Student: Which surface of the target does the binder cover?

Tutor: The target is a VOC family protein from Chloroflexota, and the minibinder covers a patch made mostly of loops, with some helix and strand. All structures and outcomes here are computed predictions and may not reflect real binding.

Student: These are the sequences.

Target: MKIEHTAINVPNATETVKWYCEHLGMKIVREVGGRDQVFFIADDSGQALIEFYTNPDAPVPDYAAMHPVIFHFAFVAEDIEAERERLIAAGATADGEINNLPNGDQLAFLRDPWGVTIQLAKRTHSMLKG

Starting binder: GKLSSKELYRKYMSSGNLELRALYVRVRREIAHASSKELKKMLKSLTPEEKALAKRVFKLSKSGDPKDSQEAQYLSFDLAYRMHERRKRRRQ

Predicted structure:
Amino acid sequence: MKIEHTAINVPNATETVKWYCEHLGMKIVREVGGRDQVFFIADDSGQALIEFYTNPDAPVPDYAAMHPVIFHFAFVAEDIEAERERLIAAGATADGEINNLPNGDQLAFLRDPWGVTIQLAKRTHSMLKG
Amino acid sequence: GKLSSKELYRKYMSSGNLELRALYVRVRREIAHASSKELKKMLKSLTPEEKALAKRVFKLSKSGDPKDSQEAQYLSFDLAYRMHERRKRRRQ
């Protein structure tokens, strides 16, 4: 089995997708649109898909009030301090400090402009294939 | 008329004021995780109307009821909007 996508209900899928594409380098794979503003976006691999929609038939979670360990997306960052500062300038907010692990990994939580938790990760040994 | 907290929330969640959204996210998160002592510290920099909103948000955040969570979001945005407008006036 392969993960085909993860889906998330957000307050404004169109504006959220624009932000992720502009500031996280993601690309739209499919714009379904319609009442629910359905988008599928991908990372640089073209294989990790996130589905964003604004579906009024279901609640939008209170993302800003969620603890980061309840839900987040994690992205690779080569310069974690520089990427953190860049995303804050783009409308994200920091959630705590950069966490430097004993093994040399660096992790940082932020919130996107709608409160969704984003993690930046610099690993000494990448978990990604390729 | 003035927009209700709900109307204000919906208007700005569908628009591109990123500075205001960032302030909303910070306010909502900080109050949601604040102790009573941390709340008191936050109140020191607020106007009386802003204090009233922050105290209501804090109380609603303890409830666990989805309707109270939704109201806390609306009021947190109203609070952030007031703070944002006050900061704009200081810069002028």

True or false: the binder's R21P variant binds less tightly than the starting design.

Tutor: False; predicted binding is roughly equal. Arg21, in the binder's second helix, rests against the target's Pro113 and Trp114. Proline only grazes Pro113, but new backbone hydrogen bonds from binder Ser14 and Ser15 to target Asn12 may compensate. The starting design stays.

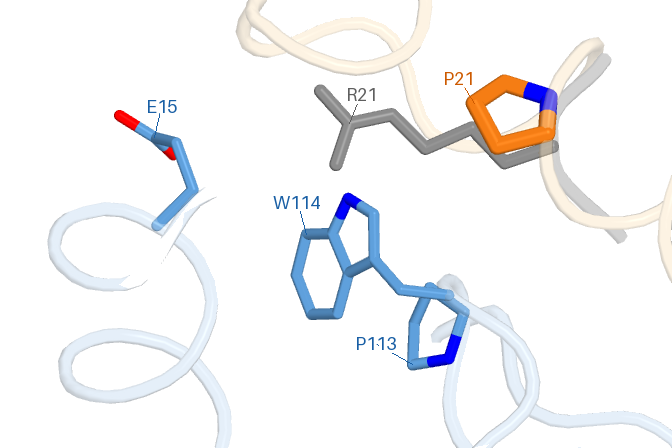
R21P near target Glu15, Pro113 and Trp114, with the old side chain gray, the new one orange and target residues blue. In every panel, a dashed line is a polar contact in that particular model; a bond that most other predictions lack is treated as absent in the text.

Student: Would S14G with R21K make the binder better?

Tutor: Probably, yes. Lys21 keeps arginine's contacts, while Gly14, in the first helix, lies lightly against target Asn12 and Glu15. Binder Met13 gains a backbone hydrogen bond to target Trp114, and binder Tyr9 and Arg26 reach target Pro11 and Thr93 respectively. Neither edit can take sole credit, and both carry forward.

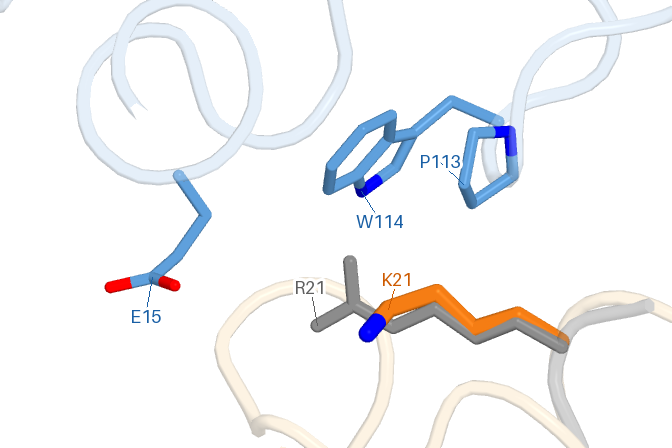
R21K beside target Glu15, Pro113 and Trp114.

Student: Say we add K21A. Gain, loss, or no real change?

Tutor: A large predicted loss. Alanine touches target Pro113 but no longer Trp114, and binder Met13 loses its backbone bond to Trp114. That may disturb the seating of the first helix, whose Tyr9 also leaves target Pro11. Lys21 stays.

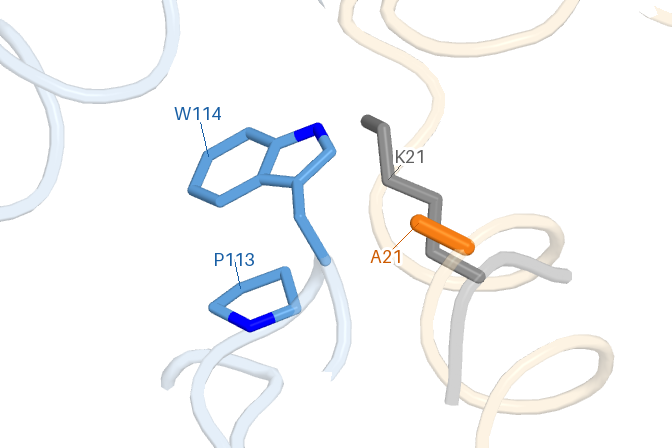
K21A beside target Pro113 and Trp114.

Student: Rate L18K with Q73N.

Tutor: Very harmful, most likely; the model cannot place this binder reliably. The binder's loop residue Leu18 lies against target Gly91 and Pro113, and Gln73, in its fifth helix, touches target Asp62 and hydrogen-bonds to Val60's backbone. Charging a nonpolar contact or shortening the amide could each hurt. Neither is kept.

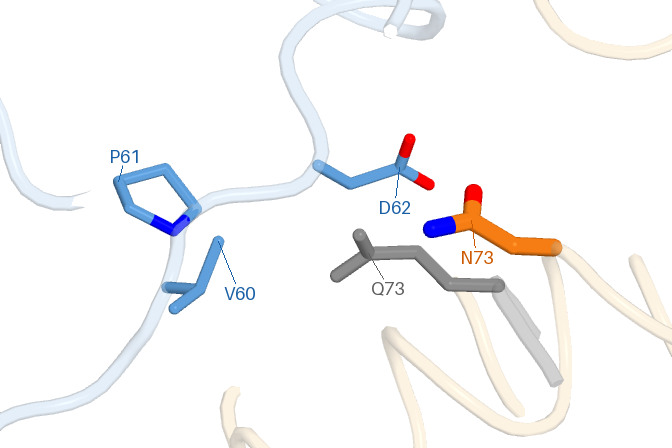
Q73N near target Val60, Pro61 and Asp62.

Student: Does R26M tend to improve or spoil binding?

Tutor: It tends to spoil it, in the predictions. Methionine meets target Thr93 from the second helix just as arginine does, though binder Tyr9 loses target Pro11. The contacts offer no clear cause. Arg26 stays.

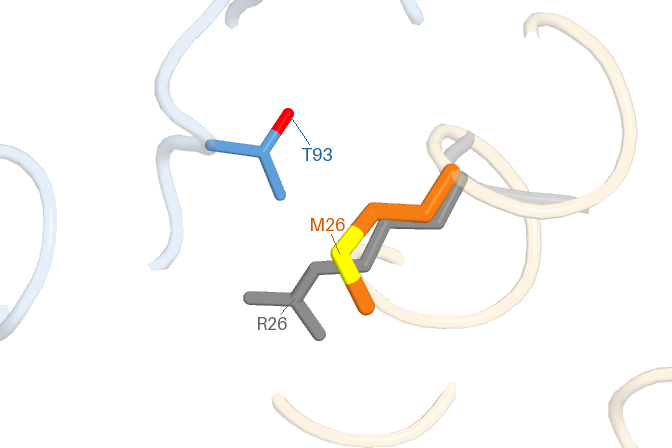
R26M beside target Thr93.

Student: Is A22L worse at binding than the best design so far?

Tutor: Yes, it is predicted to be far worse, with no dependable bound arrangement. Binder Ala22 just brushes target Gly91 and Thr93, and leucine may be too bulky for that gap. It is dropped.

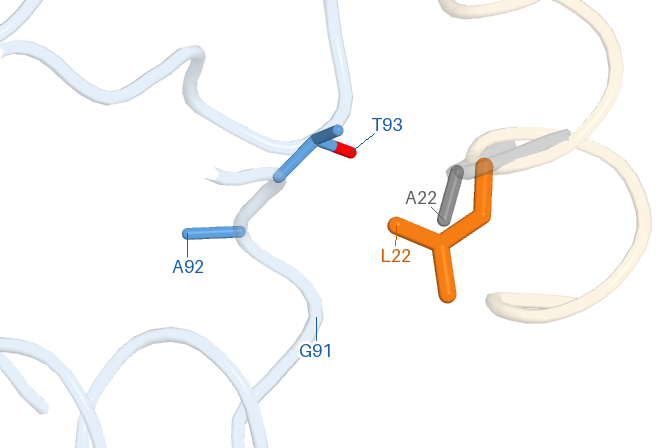
A22L facing target Gly91, Ala92 and Thr93.

Student: True or false: Y9F with Y24L binds less tightly than the best design so far.

Tutor: True, far less tightly by prediction, and its placement is uncertain. Binder Tyr9 rests on target Pro11, while binder Tyr24 skims target Asp62 and Ala64. One edit removes a hydroxyl and the other an aromatic ring, but their effects cannot be separated. Both tyrosines stay.

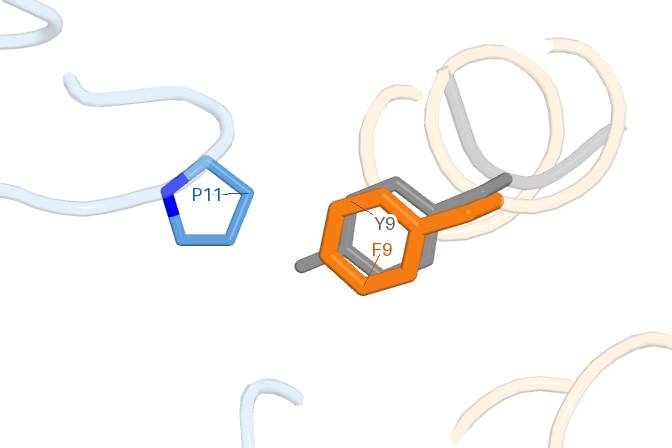
Y9F near target Pro11.

Student: Would A22P make the binder better?

Tutor: Probably, yes. Where alanine only brushes the target, proline settles against Gly91, and binder Gly14 gains a backbone hydrogen bond to target Asn12, although Tyr9 and Arg26 lose their contacts. Proline is often tolerated near a helix's start, and its compact ring may fit well against a glycine. It joins the best design so far.

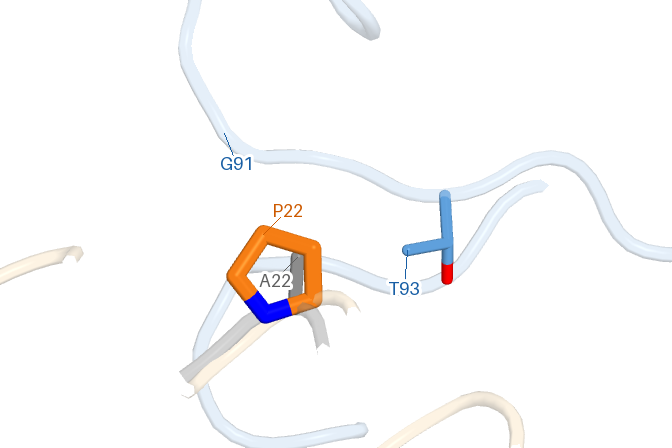
A22P facing target Gly91 and Thr93.

Student: Say we make K21N. Gain, loss, or no real change?

Tutor: A predicted gain. Asparagine gives up lysine's contact with target Trp114 but hydrogen-bonds to the backbone of Pro113. Binder Gly14 adds a backbone bond to Trp114, and binder Leu18 moves from target Pro113 to Ala90. The short amide seems to let the two backbones meet closely. Asn21 carries forward.

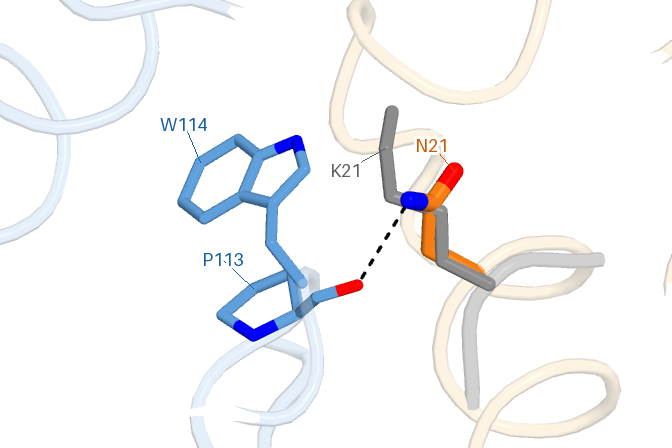
K21N beside target Pro113 and Trp114.

Student: Rate P22A with R90A.

Tutor: Very harmful, most likely. Binder Ala22 again only skims target Gly91 and Thr93, and Gly14's bond to target Trp114 disappears. Binder position 90 has no lasting target contact either way, so I suspect the lost proline, though R90A could act indirectly. Neither is kept.

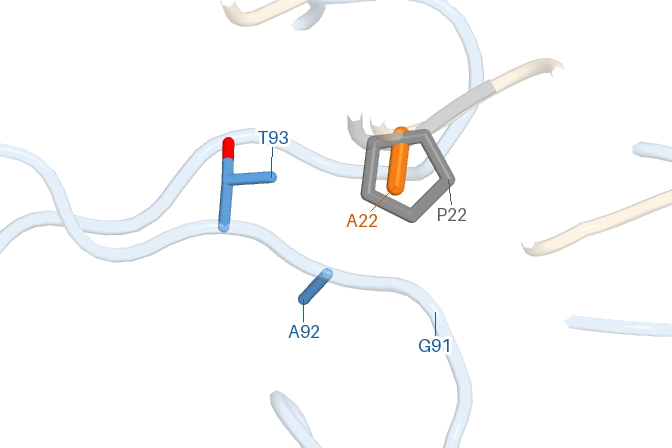
P22A facing target Gly91, Ala92 and Thr93.

Student: Does M13Y tend to improve or spoil binding?

Tutor: It seems to do neither in the model. Like methionine, tyrosine lies against target Pro11 and Trp114 and keeps the backbone bond. It adds a hydrogen bond to Trp114's backbone, while binder Leu18 loses target Ala90. Either large side chain appears to serve, and Met13 stays.

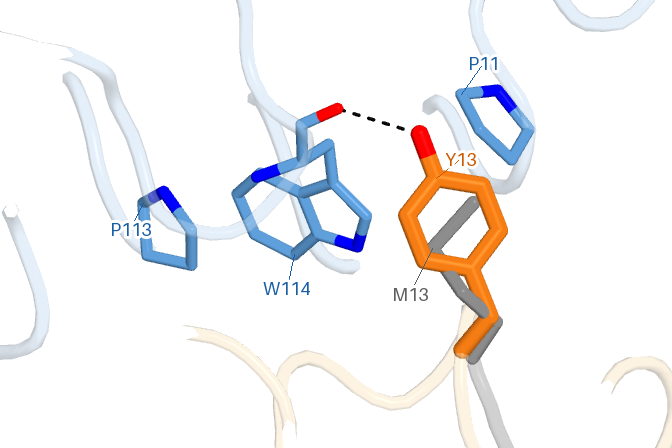
M13Y beside target Pro11, Pro113 and Trp114.

Student: Is P22R with R29W worse than the best design so far?

Tutor: Yes, far worse by prediction. Binder Arg22 trades the Gly91 contact for a hydrogen bond to target Ile88's backbone. Trp29, in the second helix, spreads over target Ala65 through Pro68 and Arg111, but forfeits arginine's salt bridge to Asp95 and bond to Ala94's backbone. Binder Gly14 loses its backbone bonds too. Broader contact apparently cannot replace these interactions, though either edit could be responsible. Both are dropped.

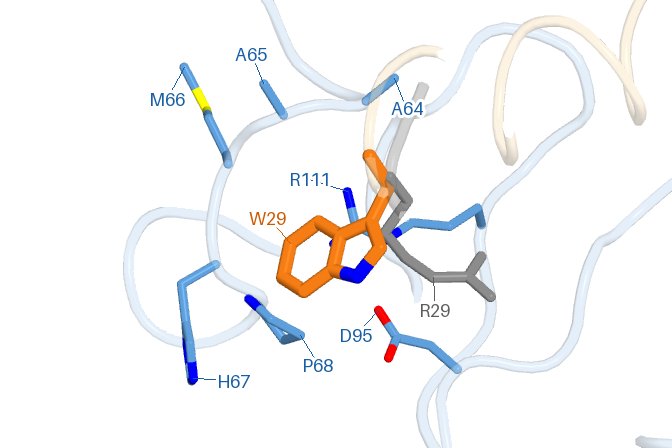
R29W among target Ala65, Met66, His67, Pro68, Asp95 and Arg111.

Student: True or false: P22S with D78E binds less tightly than the best design so far.

Tutor: True, much less tightly, the model suggests. Serine only grazes target Gly91 and Thr93, and binder Gly14 again loses its bond to target Trp114. Binder position 78 makes no consistent target contact with either acid. This echoes the P22A design without isolating the proline's role. Neither edit stays.

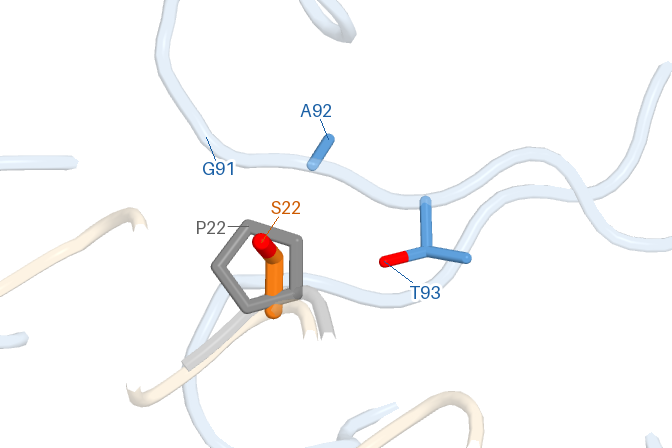
P22S facing target Gly91, Ala92 and Thr93.

Student: Would L18I with V25S make the binder better?

Tutor: Probably not; it looks worse. Ile18 keeps leucine's contact with target Ala90. Val25, in the second helix, nestles against target Arg111 and Gly115, whereas serine hardly reaches them. Lost nonpolar packing is the likelier cause, though the edits come together. Both are dropped.

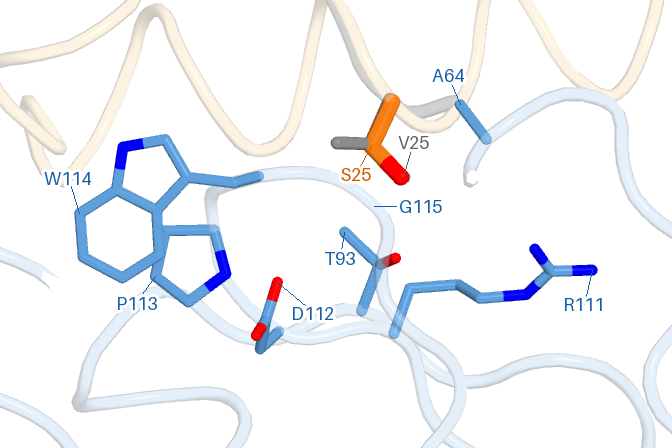
V25S near target Thr93, Arg111, Asp112 and Gly115.

Student: Say we introduce G14F with Q73Y. Gain, loss, or no real change?

Tutor: A large predicted loss, with no trustworthy placement. Binder Gly14 bonds through its backbone to target Asn12 and Trp114, and a phenyl ring might obstruct that approach. Gln73's contact with target Asp62 may suffer too. Neither edit is kept.

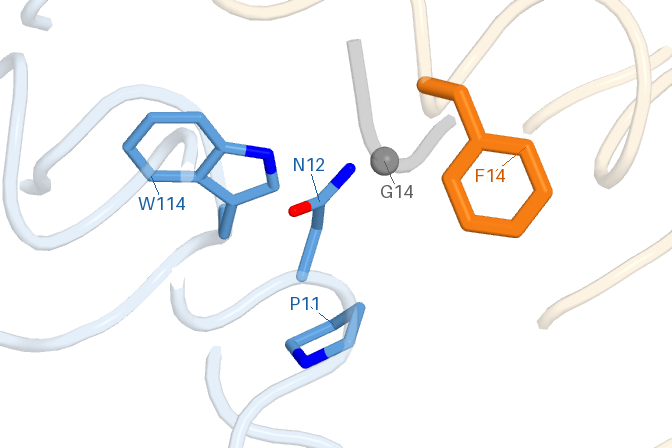
G14F near target Pro11, Asn12 and Trp114, with the variant laid onto the earlier design's pose.

Student: Rate N21L.

Tutor: Harmful, most likely. Leucine covers target Pro113 and Trp114 but cannot make asparagine's side-chain hydrogen bond. Binder Met13 and Gly14 also lose their backbone bonds to Trp114, which the added nonpolar contact seemingly fails to repay. Asn21 stays.

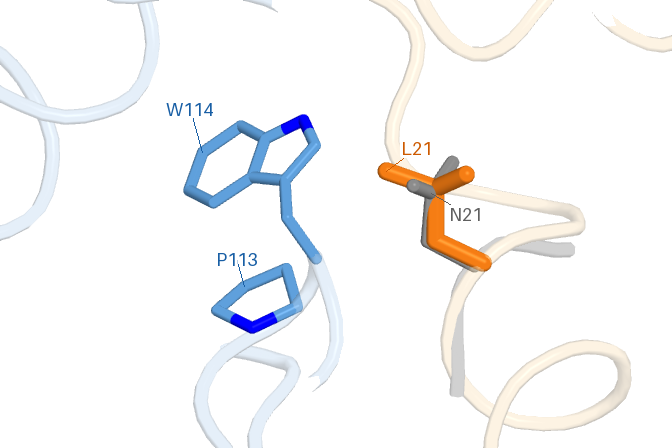
N21L beside target Pro113 and Trp114.

Student: Does G16R tend to improve or spoil binding?

Tutor: It is expected to spoil it. Gly16, in a binder loop, scarcely meets target Pro113 and Trp114. Arginine reaches target Trp19 and Trp114 and forms a salt bridge with Glu22, so the contacts do not explain the loss. Perhaps the loop needs glycine's backbone freedom. Gly16 stays.

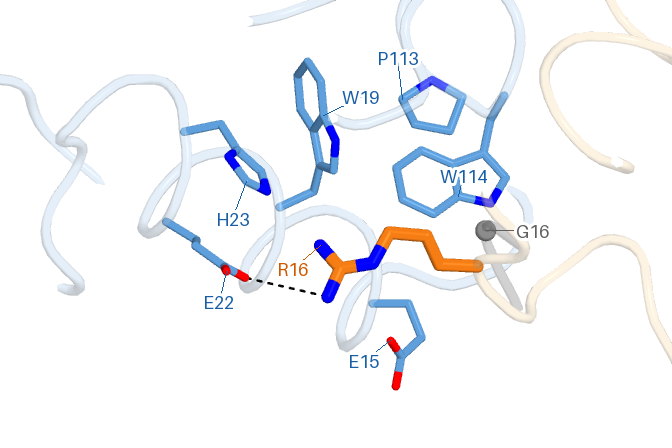
G16R near target Trp19, Glu22, Pro113 and Trp114.

Student: Is Q73Y alone worse than the best design so far?

Tutor: Yes, it is predicted to be worse. Tyrosine still touches target Asp62, but binder Ser69 loses its hydrogen bond to Asp62, and binder His33 its bond to target Ala65's backbone. The ring may shift this edge of the interface. The milder loss suggests that G14F adds harm of its own in the paired design. Gln73 stays.

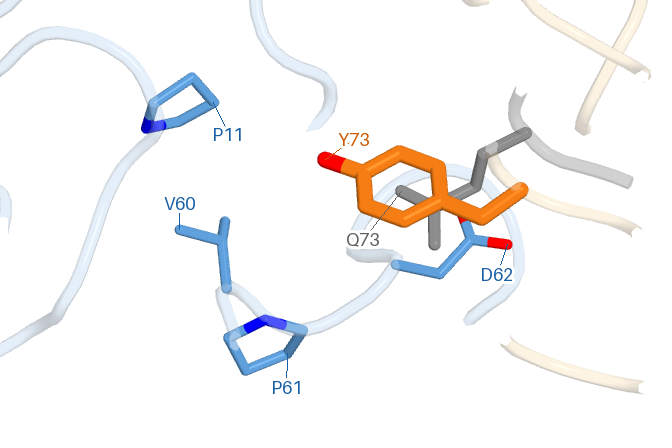
Q73Y near target Val60, Pro61 and Asp62.

Student: True or false: N21Q binds less tightly than the best design so far.

Tutor: True, and the predicted loss is large. Glutamine keeps both the packing and the hydrogen bond with target Pro113, yet binder Met13 and Gly14 lose their backbone bonds to Trp114. Its extra methylene may hold the first helix away. Asn21 stays.

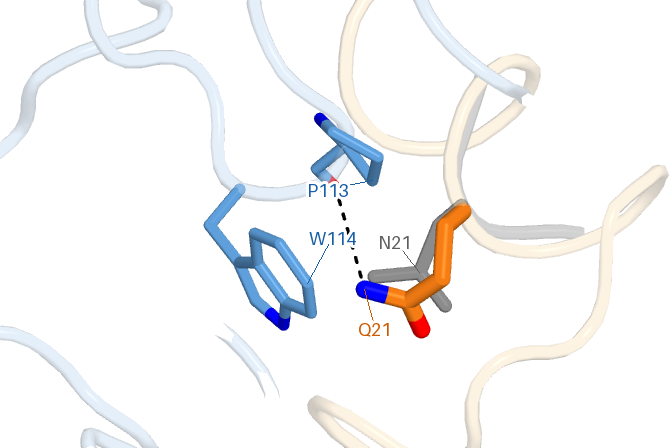
N21Q beside target Pro113 and Trp114.

Student: Which design is best overall?

Tutor: The one carrying S14G, R21N and A22P relative to the start. It is predicted to bind far better, with a confidently modelled interface.

Final binder: GKLSSKELYRKYMGSGNLELNPLYVRVRREIAHASSKELKKMLKSLTPEEKALAKRVFKLSKSGDPKDSQEAQYLSFDLAYRMHERRKRRRQ

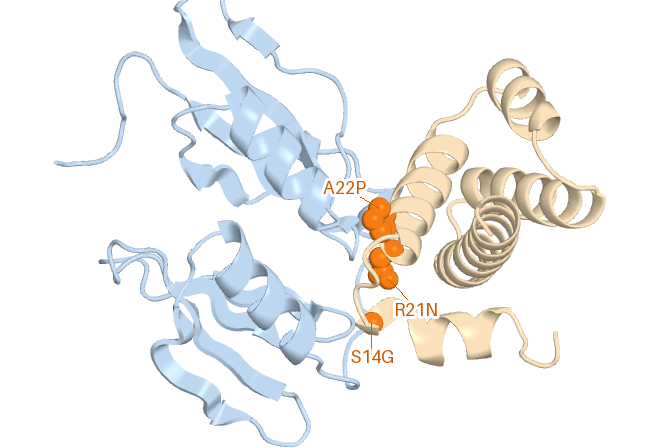
The whole final complex, with the target pale blue, the binder pale orange and side chains that differ from the start as orange spheres.

Student: What does this target want from a binder?

Tutor: The predictions favor a close backbone fit at target Asn12 and Trp114, with glycine at binder position 14 and methionine or tyrosine at 13. At 21 they favor a short amide bonding to target Pro113's backbone, and at 22 a proline against target Gly91. Nonpolar Leu18 and Val25 supply packing, the former on target Ala90, the latter on Arg111 and Gly115.

The favored design also meets the target's acids with positive charge: binder Arg28 pairs with Asp62, and Arg29 with Asp95. Binder Ser69 and Gln73 add polar side chains at Asp62, while Ala32 and His33 meet target Ala65.

The predictions discourage bulk at binder positions 14, 22 and 73, replacing Gly16 or Arg26, and lengthening Asn21. Above all, they warn against losing the backbone bonds to target Trp114, even in exchange for more contact elsewhere.